# Fitting a minibinder to Entamoeba prefoldin alpha

The binder covers a largely helical surface formed by the two ends of the prefoldin alpha subunit from Entamoeba, where charged and nonpolar side chains lie close together. It is a 64-residue minibinder that meets this surface mainly with its first and second helices.

Target sequence: MTEREKVHQETEDAIHRADEFVQTIERDMLCIDDRINAFRLKQQGYEHLLIHINSIQSADKETLVNIGEGIHVKAEFNKKNMMLVGIGLGFYLEVSINEAKEIAQKQIERLEMEIQHDLLELAKRKATLTLTNQGKQLLEKGF

Starting binder: MIDLDPEEFRQIARQLLKNVAELAKVDPDAARELKEIFRAPIRFLAYQNGRDASDFLRRLDSAV

Co-folded model of the target and the binder:
Amino acid sequence: MTEREKVHQETEDAIHRADEFVQTIERDMLCIDDRINAFRLKQQGYEHLLIHINSIQSADKETLVNIGEGIHVKAEFNKKNMMLVGIGLGFYLEVSINEAKEIAQKQIERLEMEIQHDLLELAKRKATLTLTNQGKQLLEKGF
Amino acid sequence: MIDLDPEEFRQIARQLLKNVAELAKVDPDAARELKEIFRAPIRFLAYQNGRDASDFLRRLDSAV
């Protein structure tokens, strides 16, 4: 194999490796996007719970509250004092209305932190993608 | 095939090195992969333009 053919082959190999790396980055970004969307849906559920707690405190009726991802909270209006909050795996915790508000607020804050972390990870992948494509373009331009 | 003047070669090599070094600050594993992707391009750009890439390649290896 001539030196010219060797240079050409090594350049094509580098372009191919860059393409595979781009595909990996793009797959990771899709996973991160899906995770962010799931966190946002859970967060919306807790935000709706806070809204419905205020409504429930002024009413005598039992109400099911959908707080995202199919999670429901059965709220019984016994003088605005107690409700059942789903805590995962089919378990429910009986808490006061104020405790339910605190749980929802803490979960909203936790989910915001998870979202911010994933937004940072997404930005890192976008930077990697941009830098990899820039290098690939230089390979194609120079060869 | 595009011939680069000496300043264009240096600018391209500096940009590639900067990209790897900046990525290494936030994602060292991705930077190592990018380093290996860019190694051949820097060497071959130098070869095609009659330039010595040794210093840039040493700096690239040190960036991660």

All structures and binding outcomes here are computed, and none comes from an experiment. Each trial edits the template, meaning the best binder so far, and edits are carried forward only when they improve on it.

## The binder's helices and flanking loops

Is L34P a favourable edit, given that this second-helix leucine rests against target L131 and T132? No, it is predicted to be unfavourable. The variant cannot be placed reliably on the target. Proline probably disturbs the helix while also removing leucine's nonpolar contact.

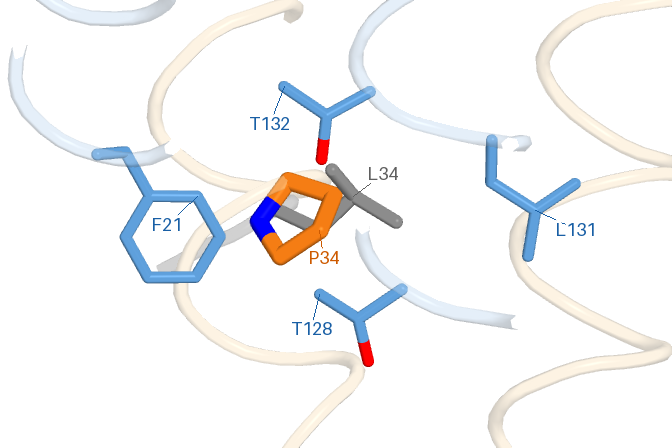
L34P beside target F21, T128, L131 and T132, with the old side chain gray, the new one orange and target residues blue. Only one of the repeated predictions is pictured each time, with dashes for its possible hydrogen bonds; the text follows the consensus of the predictions, so the two can differ.

Does Y47R, replacing a second-helix tyrosine that lies against target E3 and V7, give better affinity than the template has? No, predicted affinity is poorer, and no dependable pose emerges. Arginine could in principle pair with glutamate, but the ring may be the better cover for the target's valine.

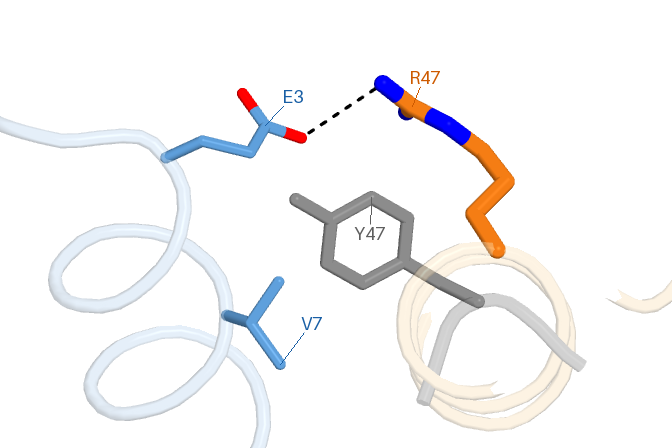
Y47R with target E3 and V7.

How does V26W/E36D affect binding, when first-helix V26 only grazes target K124 and second-helix E36 only grazes target R17? It is predicted to impair binding greatly. The new contacts are uncertain, and either tryptophan's bulk or aspartate's weaker preference for helices could be responsible.

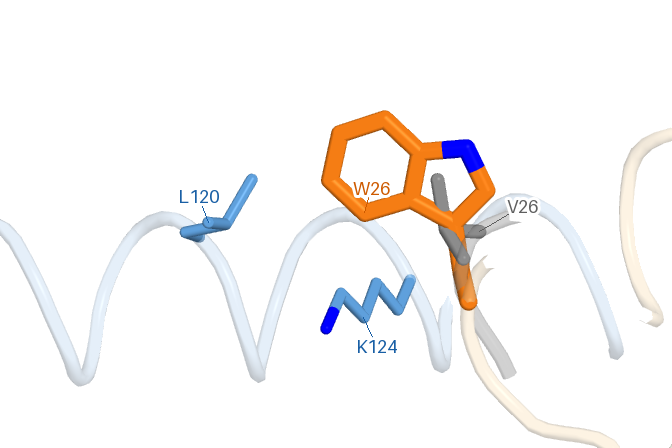
V26W with target L120 and K124.

Would M1S, at the binder's loop-like tip where methionine brushes target R4 and G142, loosen the hold? Yes, the modelled hold loosens, and the binder's placement becomes uncertain. Such faint original contacts do not explain the loss.

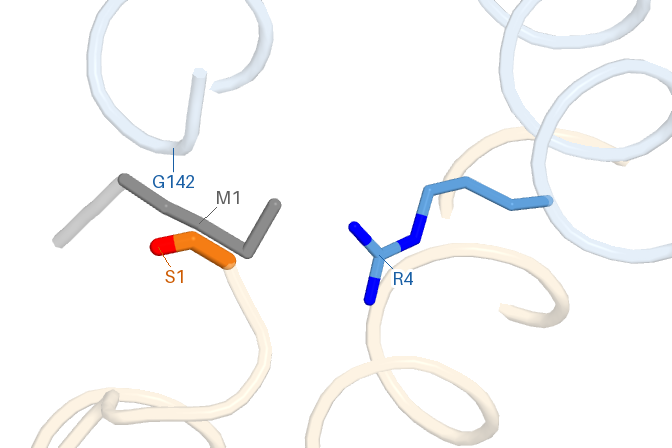
M1S with target R4 and G142.

Is E33F favourable, where the second-helix glutamate forms a salt bridge with target R17 and leans on target F21? No, the prediction is strongly unfavourable, with no trustworthy pose. Phenylalanine has no charge to pair with arginine, and a possible ring contact seems a poor substitute.

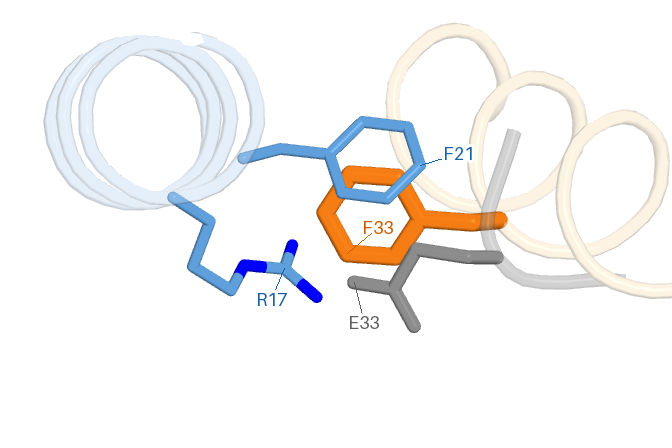
E33F with target R17 and F21.

Does V26E/F44L improve affinity, changing both the valine near target K124 and a second-helix ring that covers target V7, E10 and F143? No, computed affinity is poorer. With no reliable picture of the complex and two edits made together, the loss cannot be assigned to either.

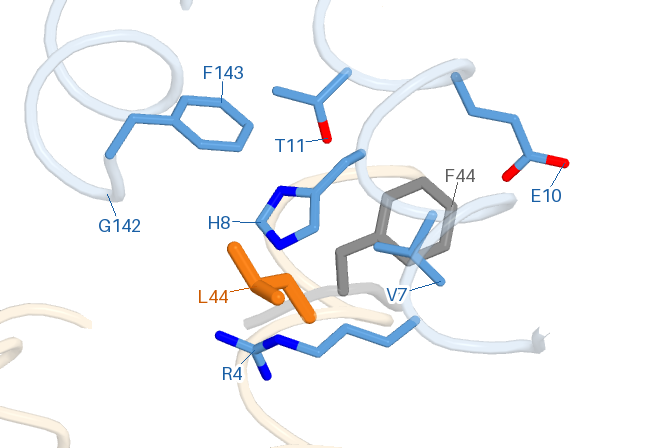
F44L with nearby target residues, including V7, E10 and F143.

What does D27L/F44A do to binding, removing that same ring and a loop aspartate that skims target R125? It is predicted to impair binding, and the bound arrangement is unclear. Alanine may leave a gap at the interface, or leucine may suit the loop poorly.

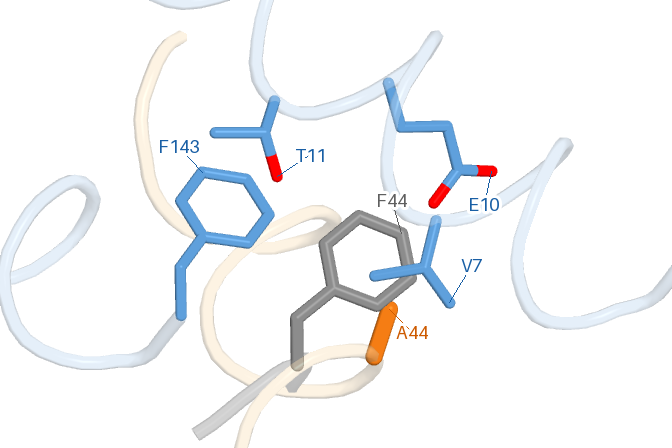
F44A with target V7, E10, T11 and F143.

## In and around the helical contact face

Would L17I, at a first-helix position with no steady target contact, loosen the hold? No, it greatly tightens the predicted hold, and the L17I variant becomes the template.

Isoleucine makes no lasting target contact either. Elsewhere, however, binder P41 now meets target T11, and binder F44 gains target H8 and T11. The change in side-chain branching may adjust how the binder's helices fit together, and so how the second helix meets the target.

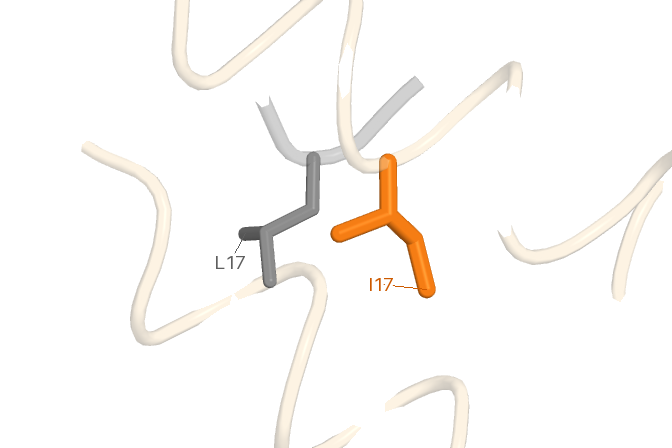
L17I, with no target residue close enough to be drawn.

Is V26L/I37S favourable, now that binder V26 rests on target K124 and second-helix I37 sits against target R17, A18 and F21? No, it is computed to be very unfavourable, with no clear placement. Small, polar serine probably leaves that patch poorly filled, though V26L may contribute.

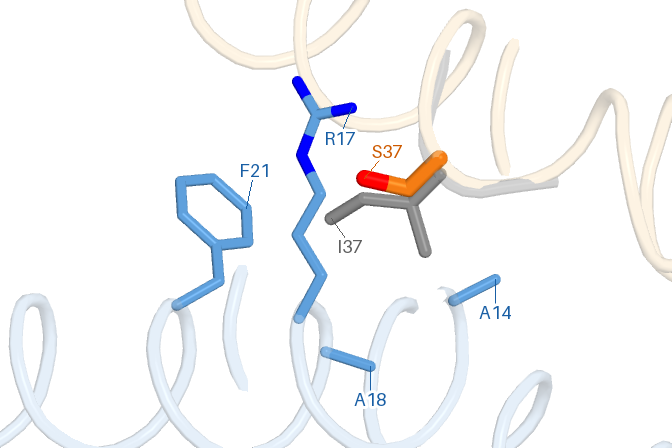
I37S, with the variant laid onto the template's pose, beside target A14, R17, A18 and F21.

Does V26E/F38L give better affinity, replacing the valine on target K124 and a second-helix ring on target G135 and L139? No, expected affinity is far poorer, and the new contacts are unresolved. Glycine's lack of a side chain leaves room that a ring may fill better than leucine, but V26E could also account for the loss.

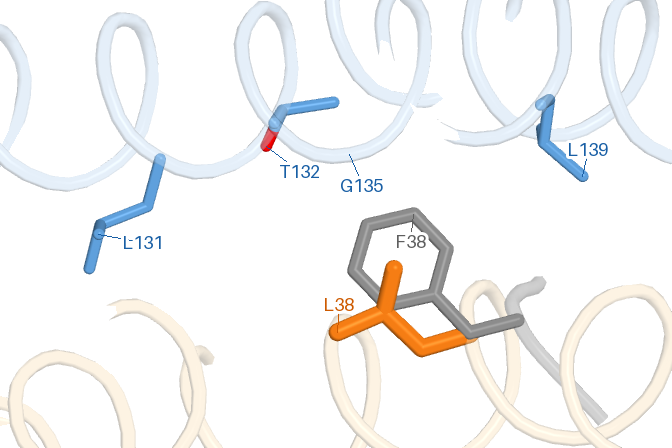
F38L with target L131, T132, G135 and L139.

How does binding respond to N19E/V26E, which changes that valine and a first-helix asparagine that touches target L131 and hydrogen-bonds to its backbone? Predicted binding is severely impaired, and no convincing pose is found. Glutamate cannot donate a hydrogen bond as asparagine can, which may matter, although the two edits are not separated here.

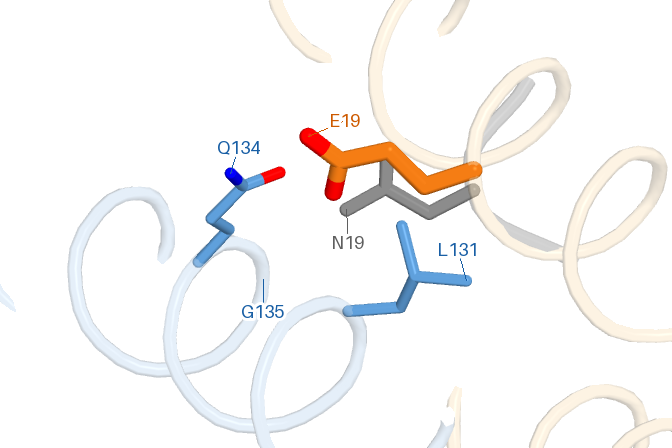
N19E, with the variant laid onto the template's pose, beside target L131, Q134 and G135.

Would L16H/I37N loosen the hold, given that first-helix L16 covers target G135 and binder I37 covers target R17, A18 and F21? Yes, the modelled hold loosens sharply, leaving the placement in doubt. Both edits put polar groups at nonpolar contacts, where shedding water is probably costly.

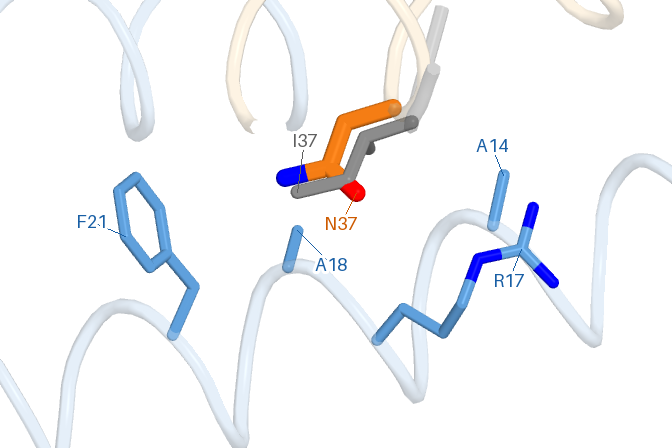
I37N with target A14, R17, A18 and F21.

Is L16S/Q48W favourable, exchanging the leucine on target G135 and a second-helix glutamine that only just reaches target R4? No, it is predicted to be highly unfavourable. No settled pose is available to interpret, but serine may give up useful packing, and tryptophan may crowd the edge of the site.

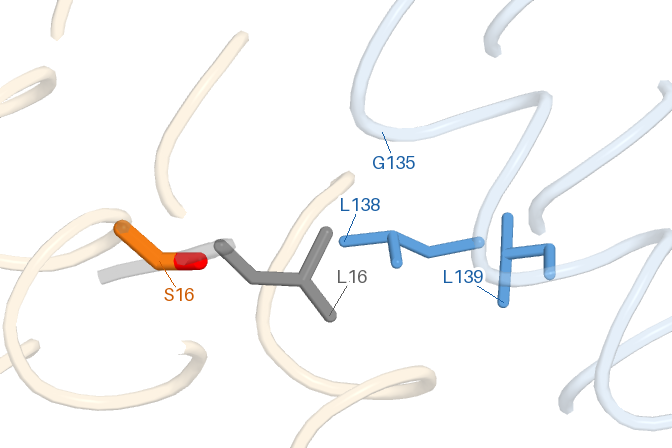
L16S with target G135, L138 and L139.

## The patch around target R17 and F21

Does E33W improve affinity, replacing the glutamate that pairs with target R17 and touches target F21? No, predicted affinity is far poorer.

Tryptophan still touches target F21, but the salt bridge is gone. Binder A40, P41 and F44 also lose their respective contacts with target E10, T11 and H8. Together with E33F, this suggests that the charge pair helps position the second helix in a way a bulky ring cannot.

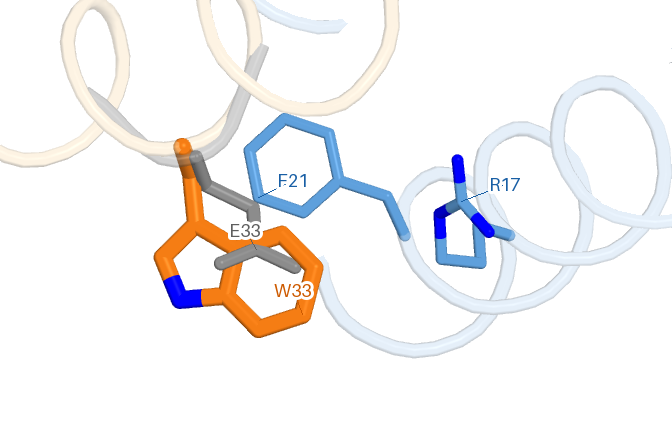
E33W with target R17 and F21.

What does I37Y do to binding, where isoleucine nestles against target R17, A18 and F21? It is expected to impair binding greatly, and the variant has no reliable pose. Tyrosine may be too large. The losses with serine and asparagine, though each came with another edit, also fit a preference for a medium-sized nonpolar side chain.

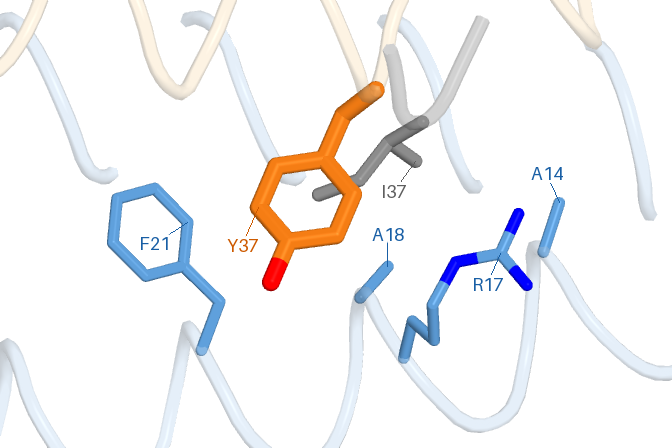
I37Y with target A14, R17, A18 and F21.

## Where the target's two ends meet

Would N19Q/F44L loosen the hold, with binder N19 hydrogen-bonded to the backbone of target L131 and binder F44 lying across target V7, H8, T11 and F143? No, the predicted hold tightens, and both edits join L17I in the template.

Binder Q19 still touches target L131, but its hydrogen bond goes to target Q134, while binder L44 settles against target L139. Binder V26 gains a backbone hydrogen bond with target K124, and binder E33 and E36 now pack against target R17. In exchange, binder Q15, L16 and F38 lose their respective contacts with target L138, G135 and L139.

The longer amide and smaller nonpolar side chain may let the binder seat differently. Neither edit can take the credit alone, and F44L was also part of a losing pair, with V26E on the earlier template.

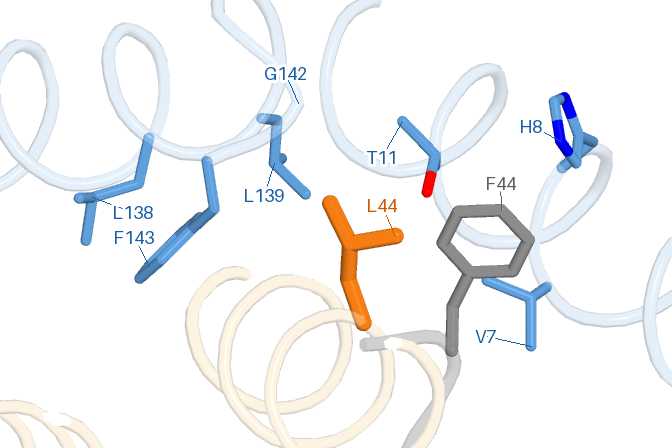
F44L with nearby target residues, including V7, H8, T11, L139 and F143.

Is A40I/L45M favourable, where these second-helix residues touch target L139 and F143, respectively? No, the prediction is strongly unfavourable. Binder I40 keeps target L139 and adds target A14, and binder M45 keeps target F143. Yet binder L44 loses target L139, and binder Y47 loses target E3 and R4. Extra bulk at position 40 may lever the end of the helix away, although methionine's part cannot be separated out.

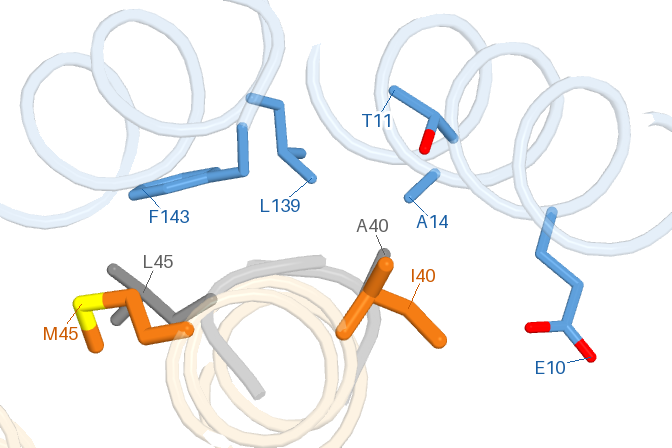
A40I/L45M with target E10, T11, A14, L139 and F143.

## The whole interface

The best design carries L17I/N19Q/F44L. It is predicted to bind far better than the starting binder, and its interface is modelled with confidence.

Final binder: MIDLDPEEFRQIARQLIKQVAELAKVDPDAARELKEIFRAPIRLLAYQNGRDASDFLRRLDSAV

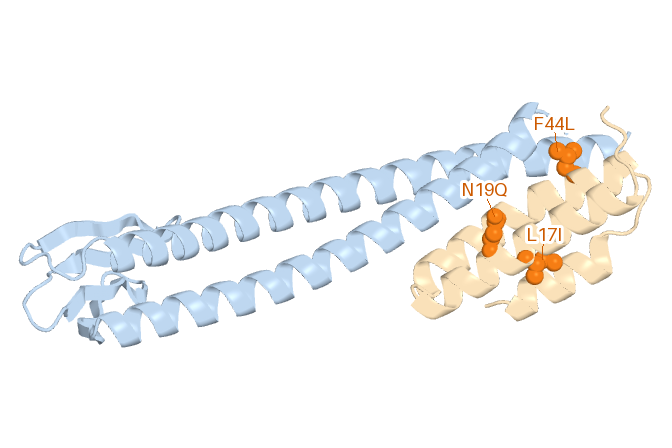
The final complex, with the target pale blue, the binder pale orange and the side chains that differ from the start as orange spheres.

What does this target want from a binder? The predictions favour a nonpolar face, with binder L16, L23, L34, F38, A40, P41, L44 and L45 covering the target from T128 to F143. At the target's R17 and F21 patch, they favour a salt-bridging glutamate at binder position 33 and a compact nonpolar isoleucine at 37. They also prefer tyrosine to arginine at 47, methionine to serine at 1, and isoleucine at 17, away from direct contact. Glutamine at 19 and leucine at 44 are supported as a pair.

The predictions argue against proline at binder position 34 and large rings at 33 or 37. Less firmly, because the edits came in pairs, they disfavour polar residues at 16 or 37, glutamate at 19, replacing V26, shrinking F38 and enlarging A40.